Student: The target is a PDZ domain-containing protein from Rhabditida.

Its sequence is: MFLIQDGPIISVELERGVRGFGFSIRGGQEFGAMPLFVLRIAEDGPAAIDGRLRVGDQLISINGRDTKGLTHEEAIQLIKQHPTVRLTVRRHKLP

The starting nanobody, numbered sequentially along its chain, is: DVQLQASGGGSVQAGGSLRLSCVASQNLFDFNAMGWYRQVPGSQRERVALILRRGIRYAGSVEGRFTISRDNAKNSIYLQMNNLKPEDSAVYYCRAVDDSIYWGQGTQVTVSS

The predicted pose of the binder on its target:
Amino acid sequence: MFLIQDGPIISVELERGVRGFGFSIRGGQEFGAMPLFVLRIAEDGPAAIDGRLRVGDQLISINGRDTKGLTHEEAIQLIKQHPTVRLTVRRHKLP
Amino acid sequence: DVQLQASGGGSVQAGGSLRLSCVASQNLFDFNAMGWYRQVPGSQRERVALILRRGIRYAGSVEGRFTISRDNAKNSIYLQMNNLKPEDSAVYYCRAVDDSIYWGQGTQVTVSS
Repeated sequence: MFLIQDGPIISVELERGVRGFGFSIRGGQEFGAMPLFVLRIAEDGPAAIDGRLRVGDQLISINGRDTKGLTHEEAIQLIKQHPTVRLTVRRHKLP
Repeated sequence: DVQLQASGGGSVQAGGSLRLSCVASQNLFDFNAMGWYRQVPGSQRERVALILRRGIRYAGSVEGRFTISRDNAKNSIYLQMNNLKPEDSAVYYCRAVDDSIYWGQGTQVTVSS
């Protein structure tokens, strides 16, 4: 059985660029309730320039909204809702 | 705790050169991003030159004139500024990022026409 250690909570605020915020997500309620994770960070996009976000970070909140129970599509709509996005993520540590 | 110490600012005539230095208190490999920003009074800090995981990026206004570099053995990044213009006058800040954002103290660059 694999046990995931808790890791730090990291707060990130991004401004939308020409092609969005520069990251993609995986997971959501409709995928077996998989937690939402950062899948990719686009080269030269706002997330990469900011530098705090990493692939594999678990999205805990989007604009103050808890991600528990969100579908993938709902999470995307929350992210795109405003010209800025405020994220909190958990950076898991593996034993 | 991460500390960044920037230096190398000064006054030069238009067309001149300056080299900024920034020494980090820890190994540069620990950072996801590093670089230089600048600020004119009354404005937000603007990106000048960045070292990102995927490469180096410059603001369009400085491309071809400025060169960012790093020396991992000295835990330092540098900004070579050539062909300086009055509009390059600003306070220059070095920045490094891991889980948090760290800023150095500003160093003033003044370019007279």

Tutor: Every structure and binding outcome here is predicted, and none is measured.

Student: If we make the replacement N32G in the binder, do we lose affinity?

Tutor: Yes, predicted affinity falls. N32, in CDR1, hydrogen-bonds to the backbone of target G51. Glycine has no side chain to offer, and the variant finds no reliable pose. The starting design remains the incumbent, our best so far.

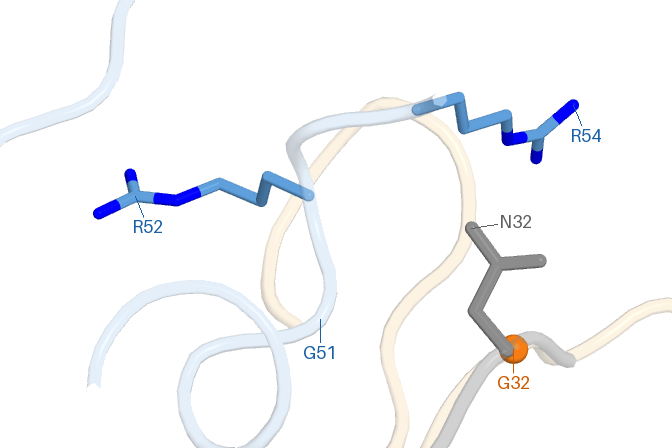
Binder N32G beside target G51, R52 and R54, with the old side chain gray, the new orange and target residues blue. Throughout, dashed lines are the polar contacts of just the one model drawn; the discussion ignores those that don't recur across predictions.

Student: After I101R, how well does this binder bind?

Tutor: Probably less well than before. I101, in CDR3, rests against target R52, whereas the variant has no dependable placement. Putting one positive charge beside another may be the trouble. We keep isoleucine.

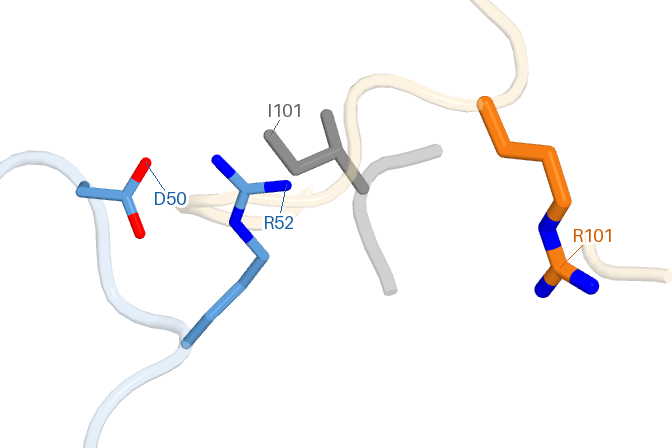
Binder I101R, overlaid on the incumbent's pose, with target D50 and R52.

Student: Relative to the incumbent, is the R57Y variant a tighter or a looser binder?

Tutor: Looser, by prediction. R57, in CDR2, forms salt bridges with target E43 and D44 and packs against D44. With tyrosine the pose is uncertain, so a bulky neutral ring may suit this acidic loop poorly.

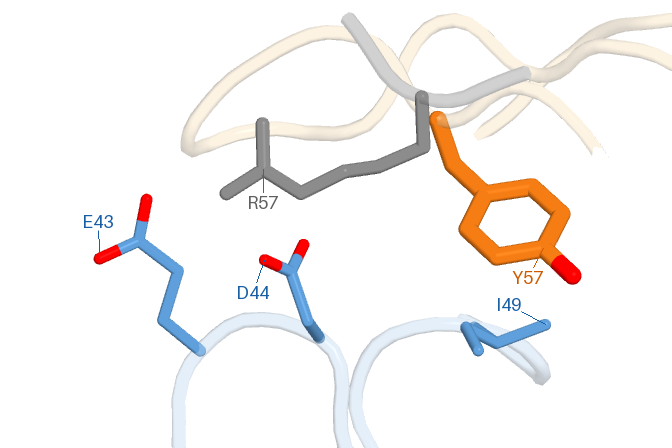
Binder R57Y with target E43, D44 and I49.

Student: Would a variant with R57N and S100T be a stronger or a weaker candidate?

Tutor: Stronger, the predictions suggest, and it becomes the incumbent. N57 trades the salt bridges for a hydrogen bond to target D44. In CDR3, T100 grazes target R52, where serine has no steady contact. Binder L52 gains packing against target A48, while binder R47 leaves target I49 and binder D99 loses its salt bridge to target R91. Neither replacement can take the credit alone.

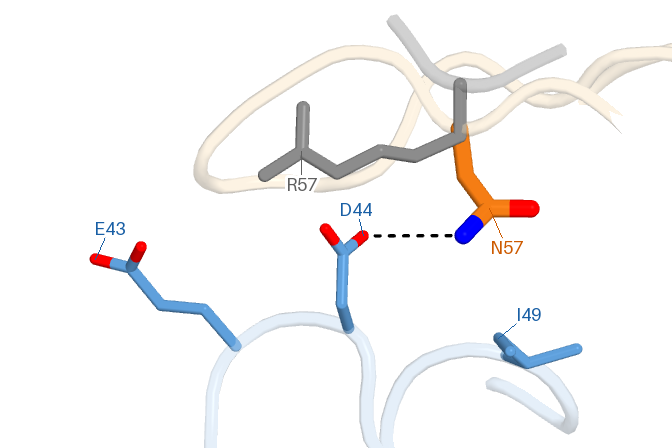
Binder R57N with target E43, D44 and I49.

Student: If we make D98R, do we lose affinity?

Tutor: Yes, computed affinity drops, so D98 stays. Either side chain at this CDR3 position only brushes target G51, R52, R54 and R91, and binder N32 even gains a hydrogen bond to target R54. The contacts don't explain the drop, though three nearby target arginines might repel another.

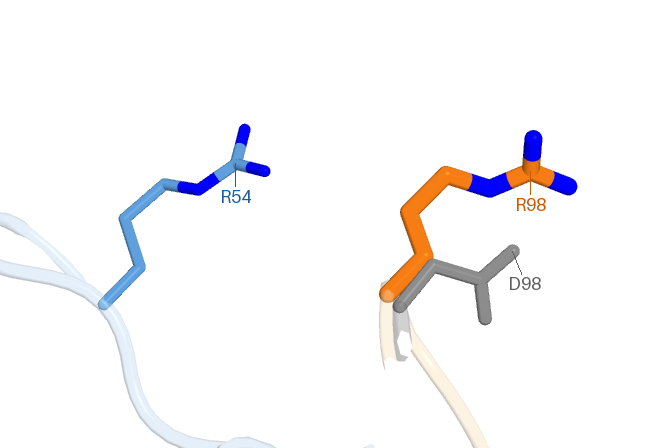
Binder D98R with target R54.

Student: How well does it bind after V97A?

Tutor: Probably better than before, going by the prediction, so A97 is carried forward. In CDR3, valine packs against target G51 and R52, and alanine against G51 alone. Meanwhile binder R95 gains packing and a salt bridge with target D50. The smaller side chain may let that arginine settle closer.

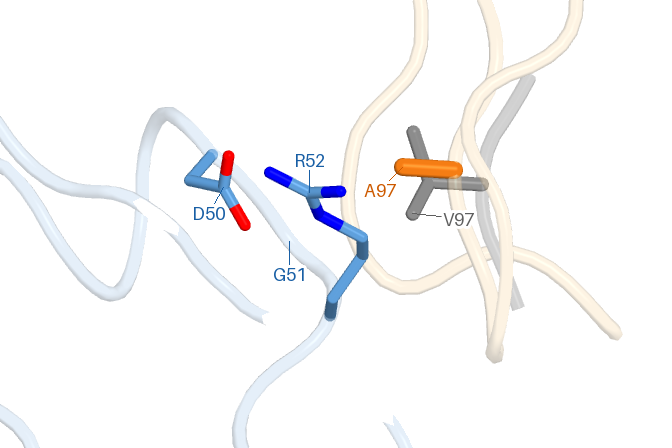
Binder V97A with target D50, G51 and R52.

Student: Is the variant with N32R and R95F tighter or looser than the incumbent?

Tutor: It is predicted to be far looser. Binder N32 packs against target G51 and bonds to its backbone. R95, in CDR3, hydrogen-bonds to the backbones of target I49 and D50 and pairs with D50's charge, which phenylalanine cannot do. No convincing pose remains, though either replacement could be responsible, and both are dropped.

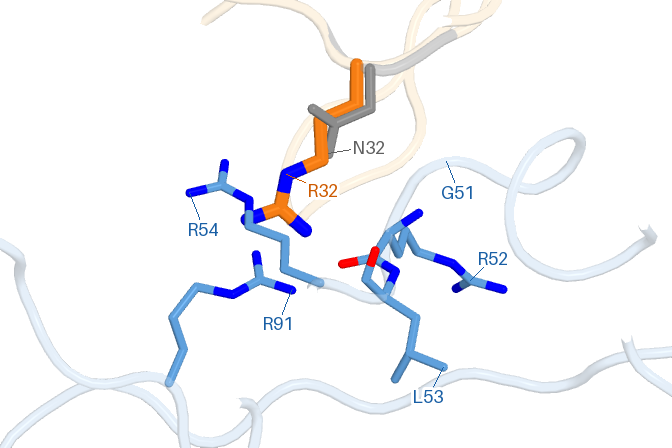
Binder N32R, overlaid on the incumbent's pose, with target G51, R52, L53, R54 and R91.

Student: Would N57E make a stronger or a weaker candidate?

Tutor: Much weaker, it seems from the modelling. Binder N57 hydrogen-bonds to target D44 and lies against D44 and I49. Glutamate would bring a negative charge to that acidic loop, which may be why the variant cannot be placed reliably.

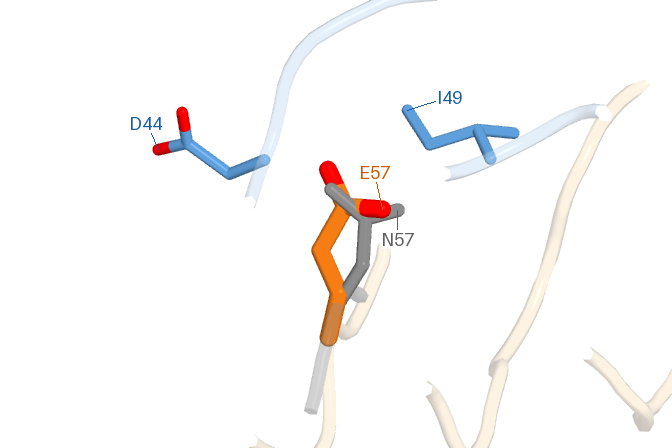
Binder N57E with target D44 and I49.

Student: If we make L52I and D98N together, do we lose affinity?

Tutor: Yes, it is expected to fall. In CDR2, L52 covers A48 and I49 on the target's helix, but isoleucine sits against target D44 instead. Binder N98 keeps faint contact with target G51 and R52 while losing R54 and R91. Lost hydrophobic packing or lost negative charge could each matter. The incumbent stands.

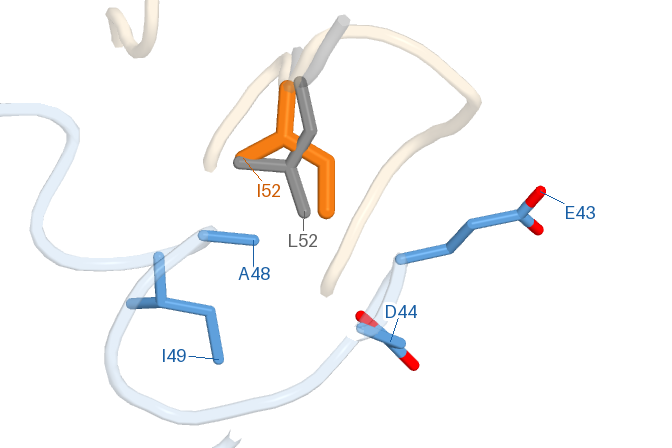
Binder L52I with target E43, D44, A48 and I49.

Student: After A33Y, how well does it bind?

Tutor: Probably far less well, as no trustworthy pose is predicted. A33, in CDR1, lightly touches target A48, I49 and G51. There is likely too little room there for a tyrosine ring, so alanine stays.

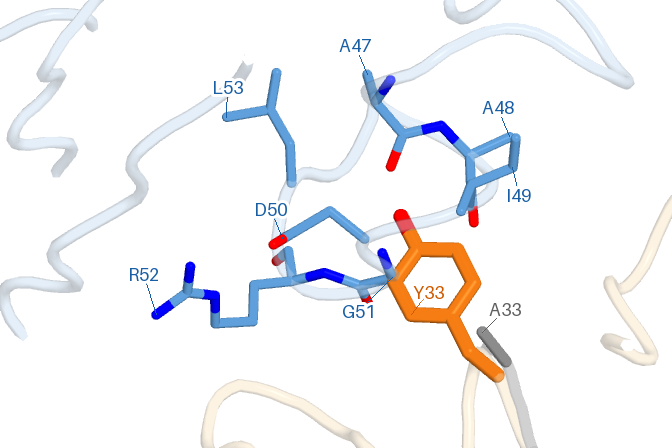
Binder A33Y, overlaid on the incumbent's pose, with target residues A47 through L53.

Student: Is the L50D variant tighter or looser than the incumbent?

Tutor: Far looser, as computed. L50, in CDR2, makes hydrophobic contact with target I49, and with aspartate the binder has no clear placement. Burying a charge against isoleucine would cost it its water without supplying a partner.

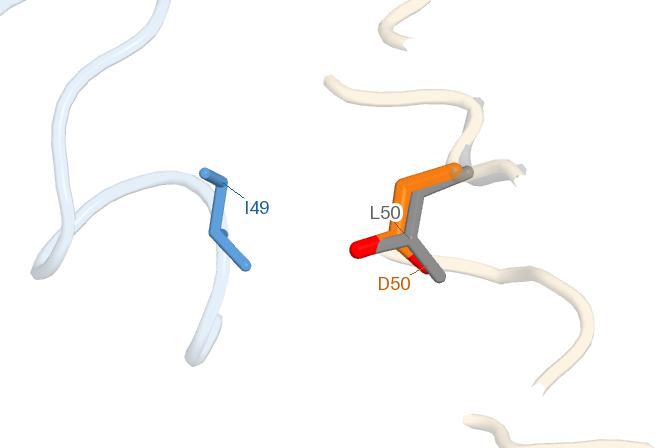
Binder L50D, overlaid on the incumbent's pose, with target I49.

Student: Would R95W be a stronger or a weaker candidate?

Tutor: Much weaker in the predictions, with no settled pose. Binder R95 combines backbone hydrogen bonds to target I49 and D50 with a salt bridge to D50. Tryptophan is bulky and uncharged, like the earlier phenylalanine, suggesting that this end of the helix prefers a flexible, positive hydrogen-bond donor.

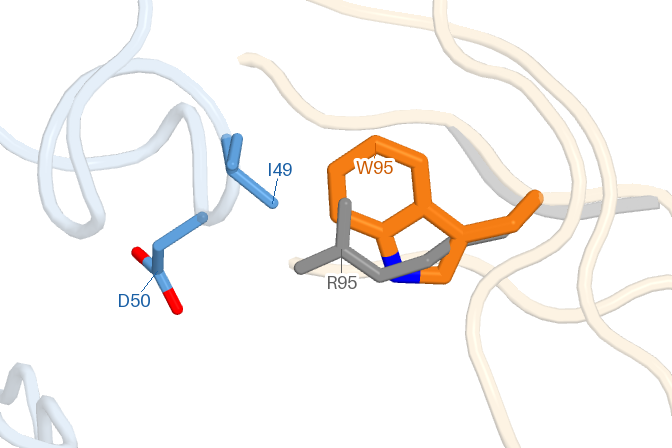
Binder R95W, overlaid on the incumbent's pose, with target I49 and D50.

Student: If we make D99I, do we lose affinity?

Tutor: No, we are predicted to gain it, and this is the new incumbent. Going in, D99 in CDR3 touches target I10 and has salt bridges to target R54 and R91. Isoleucine keeps only the I10 packing. Binder N32 gains packing and a hydrogen bond with target R54, although binder R53 nears that same positive residue and binder R95 loses its packing and salt bridge with target D50. Perhaps an uncharged neighbor suits I10, but these mixed changes give no clear explanation.

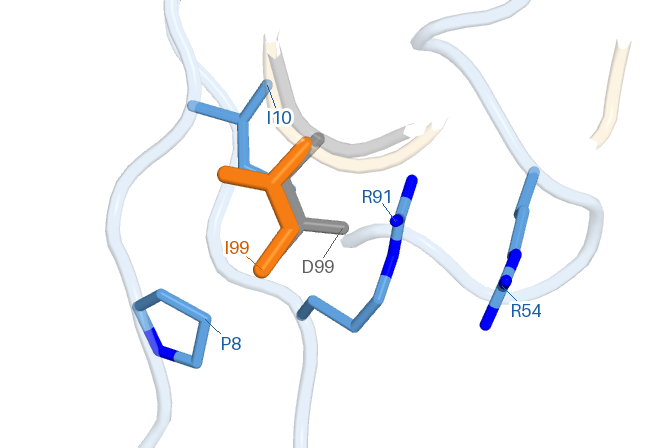
Binder D99I with target P8, I10, R54 and R91.

Student: After R54Q and I101V in the binder, how well does it bind?

Tutor: Probably less well, by prediction, so neither is kept. Binder position 54, in CDR2, still meets target E43, and V101 still meets target R52, but binder N57 stops packing against target D44. Removing a positive charge near E43 or shortening the isoleucine could be the cost.

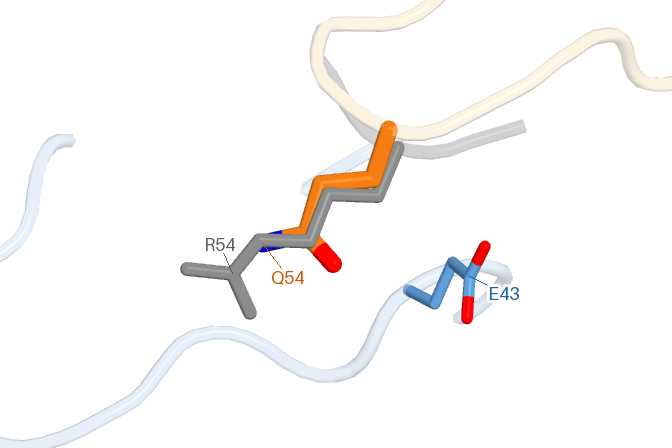
Binder R54Q with target E43.

Student: Relative to the incumbent, is the variant with N32G and I99Q tighter or looser?

Tutor: Tighter, as modelled, and both replacements are carried forward. G32 gives up asparagine's hydrogen bonds and packing with target G51 and R54, and just skims A48 and G51. Q99 packs against target P8 as well as I10. Binder R95 regains its salt bridge to target D50 but loses its bond to the I49 backbone, and binder N57 loses packing against target D44. N32G alone is unfavorable in the starting design, so its effect may depend on its surroundings, or glutamine may outweigh its cost.

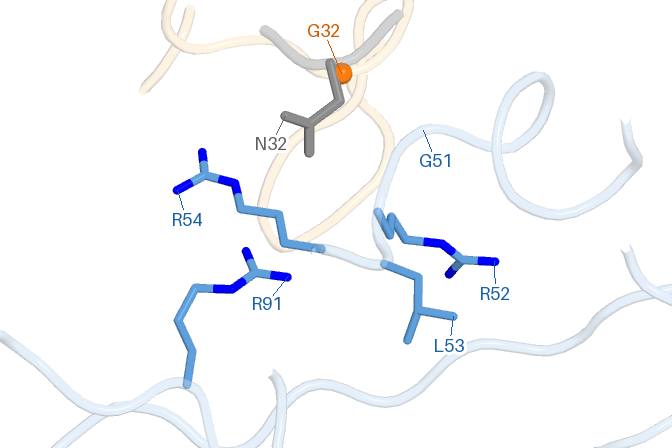
Binder N32G with target G51, R52, L53, R54 and R91.

Student: Would R54L with I101L give a stronger or a weaker candidate?

Tutor: A much weaker one, the predictions say. The leucines preserve packing against target E43 and R52 respectively, but binder R54's salt bridge to E43 disappears. Binder R95 also exchanges its salt bridge with target D50 for a bond to the I49 backbone. Those lost charge pairs are a plausible cause, though the replacements aren't separated.

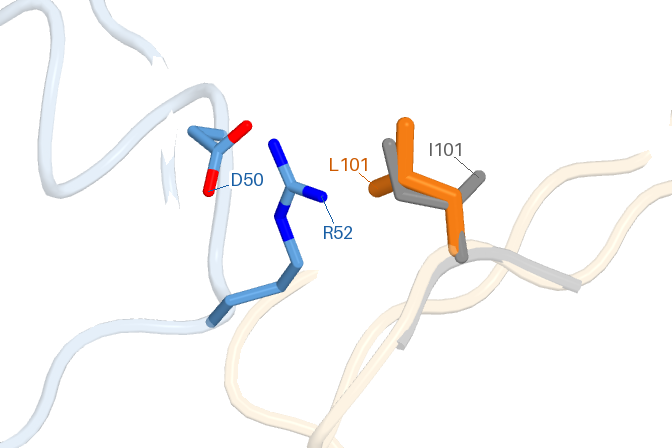
Binder I101L with target D50 and R52.

Student: If we make G32K, do we lose affinity?

Tutor: Yes, predicted affinity falls sharply. Binder G32 sits lightly against target A48 and G51, while lysine leaves the pose unresolved. A long positive side chain may be both crowded and repelled near target R52, R54 and R91, which also fits the variant containing N32R.

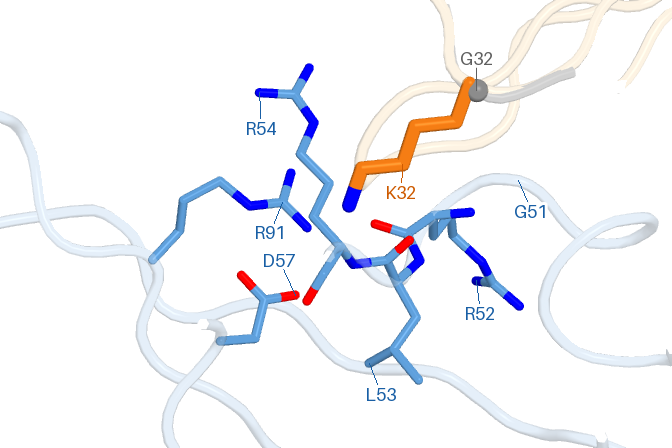
Binder G32K, overlaid on the incumbent's pose, with target G51, R52, L53, R54, D57 and R91.

Student: Which design comes out best overall?

Tutor: The incumbent carrying N32G, R57N, V97A, D99Q and S100T, which is predicted to bind far better than the start.

Its sequence is: DVQLQASGGGSVQAGGSLRLSCVASQNLFDFGAMGWYRQVPGSQRERVALILRRGINYAGSVEGRFTISRDNAKNSIYLQMNNLKPEDSAVYYCRAADQTIYWGQGTQVTVSS

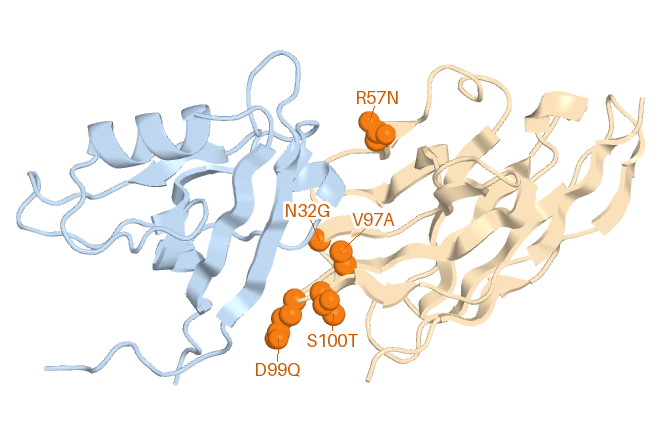
The whole final complex, with the target pale blue, the binder pale orange and side chains that differ from the start as orange spheres.

Student: What does this target want from a binder?

Tutor: The predictions favor hydrophobic cover for the target's helix: binder L50 and L52 against I49, with L52 also reaching A48 and framework R47 adding packing on I49. They favor arginine at binder 95 for target D50's charge and backbone. At the acidic loop, they favor binder R54 pairing with target E43 and binder N57 hydrogen-bonding to target D44.

In CDR3, the preference is for a small alanine at 97 against target G51, an uncharged side chain at 99 against target I10, and isoleucine at 101 against target R52. The predictions argue against acids at binder 50 or 57, aromatic rings at 33, 57 or 95, and positive side chains at 32, 98 or 101, which face the target's arginines.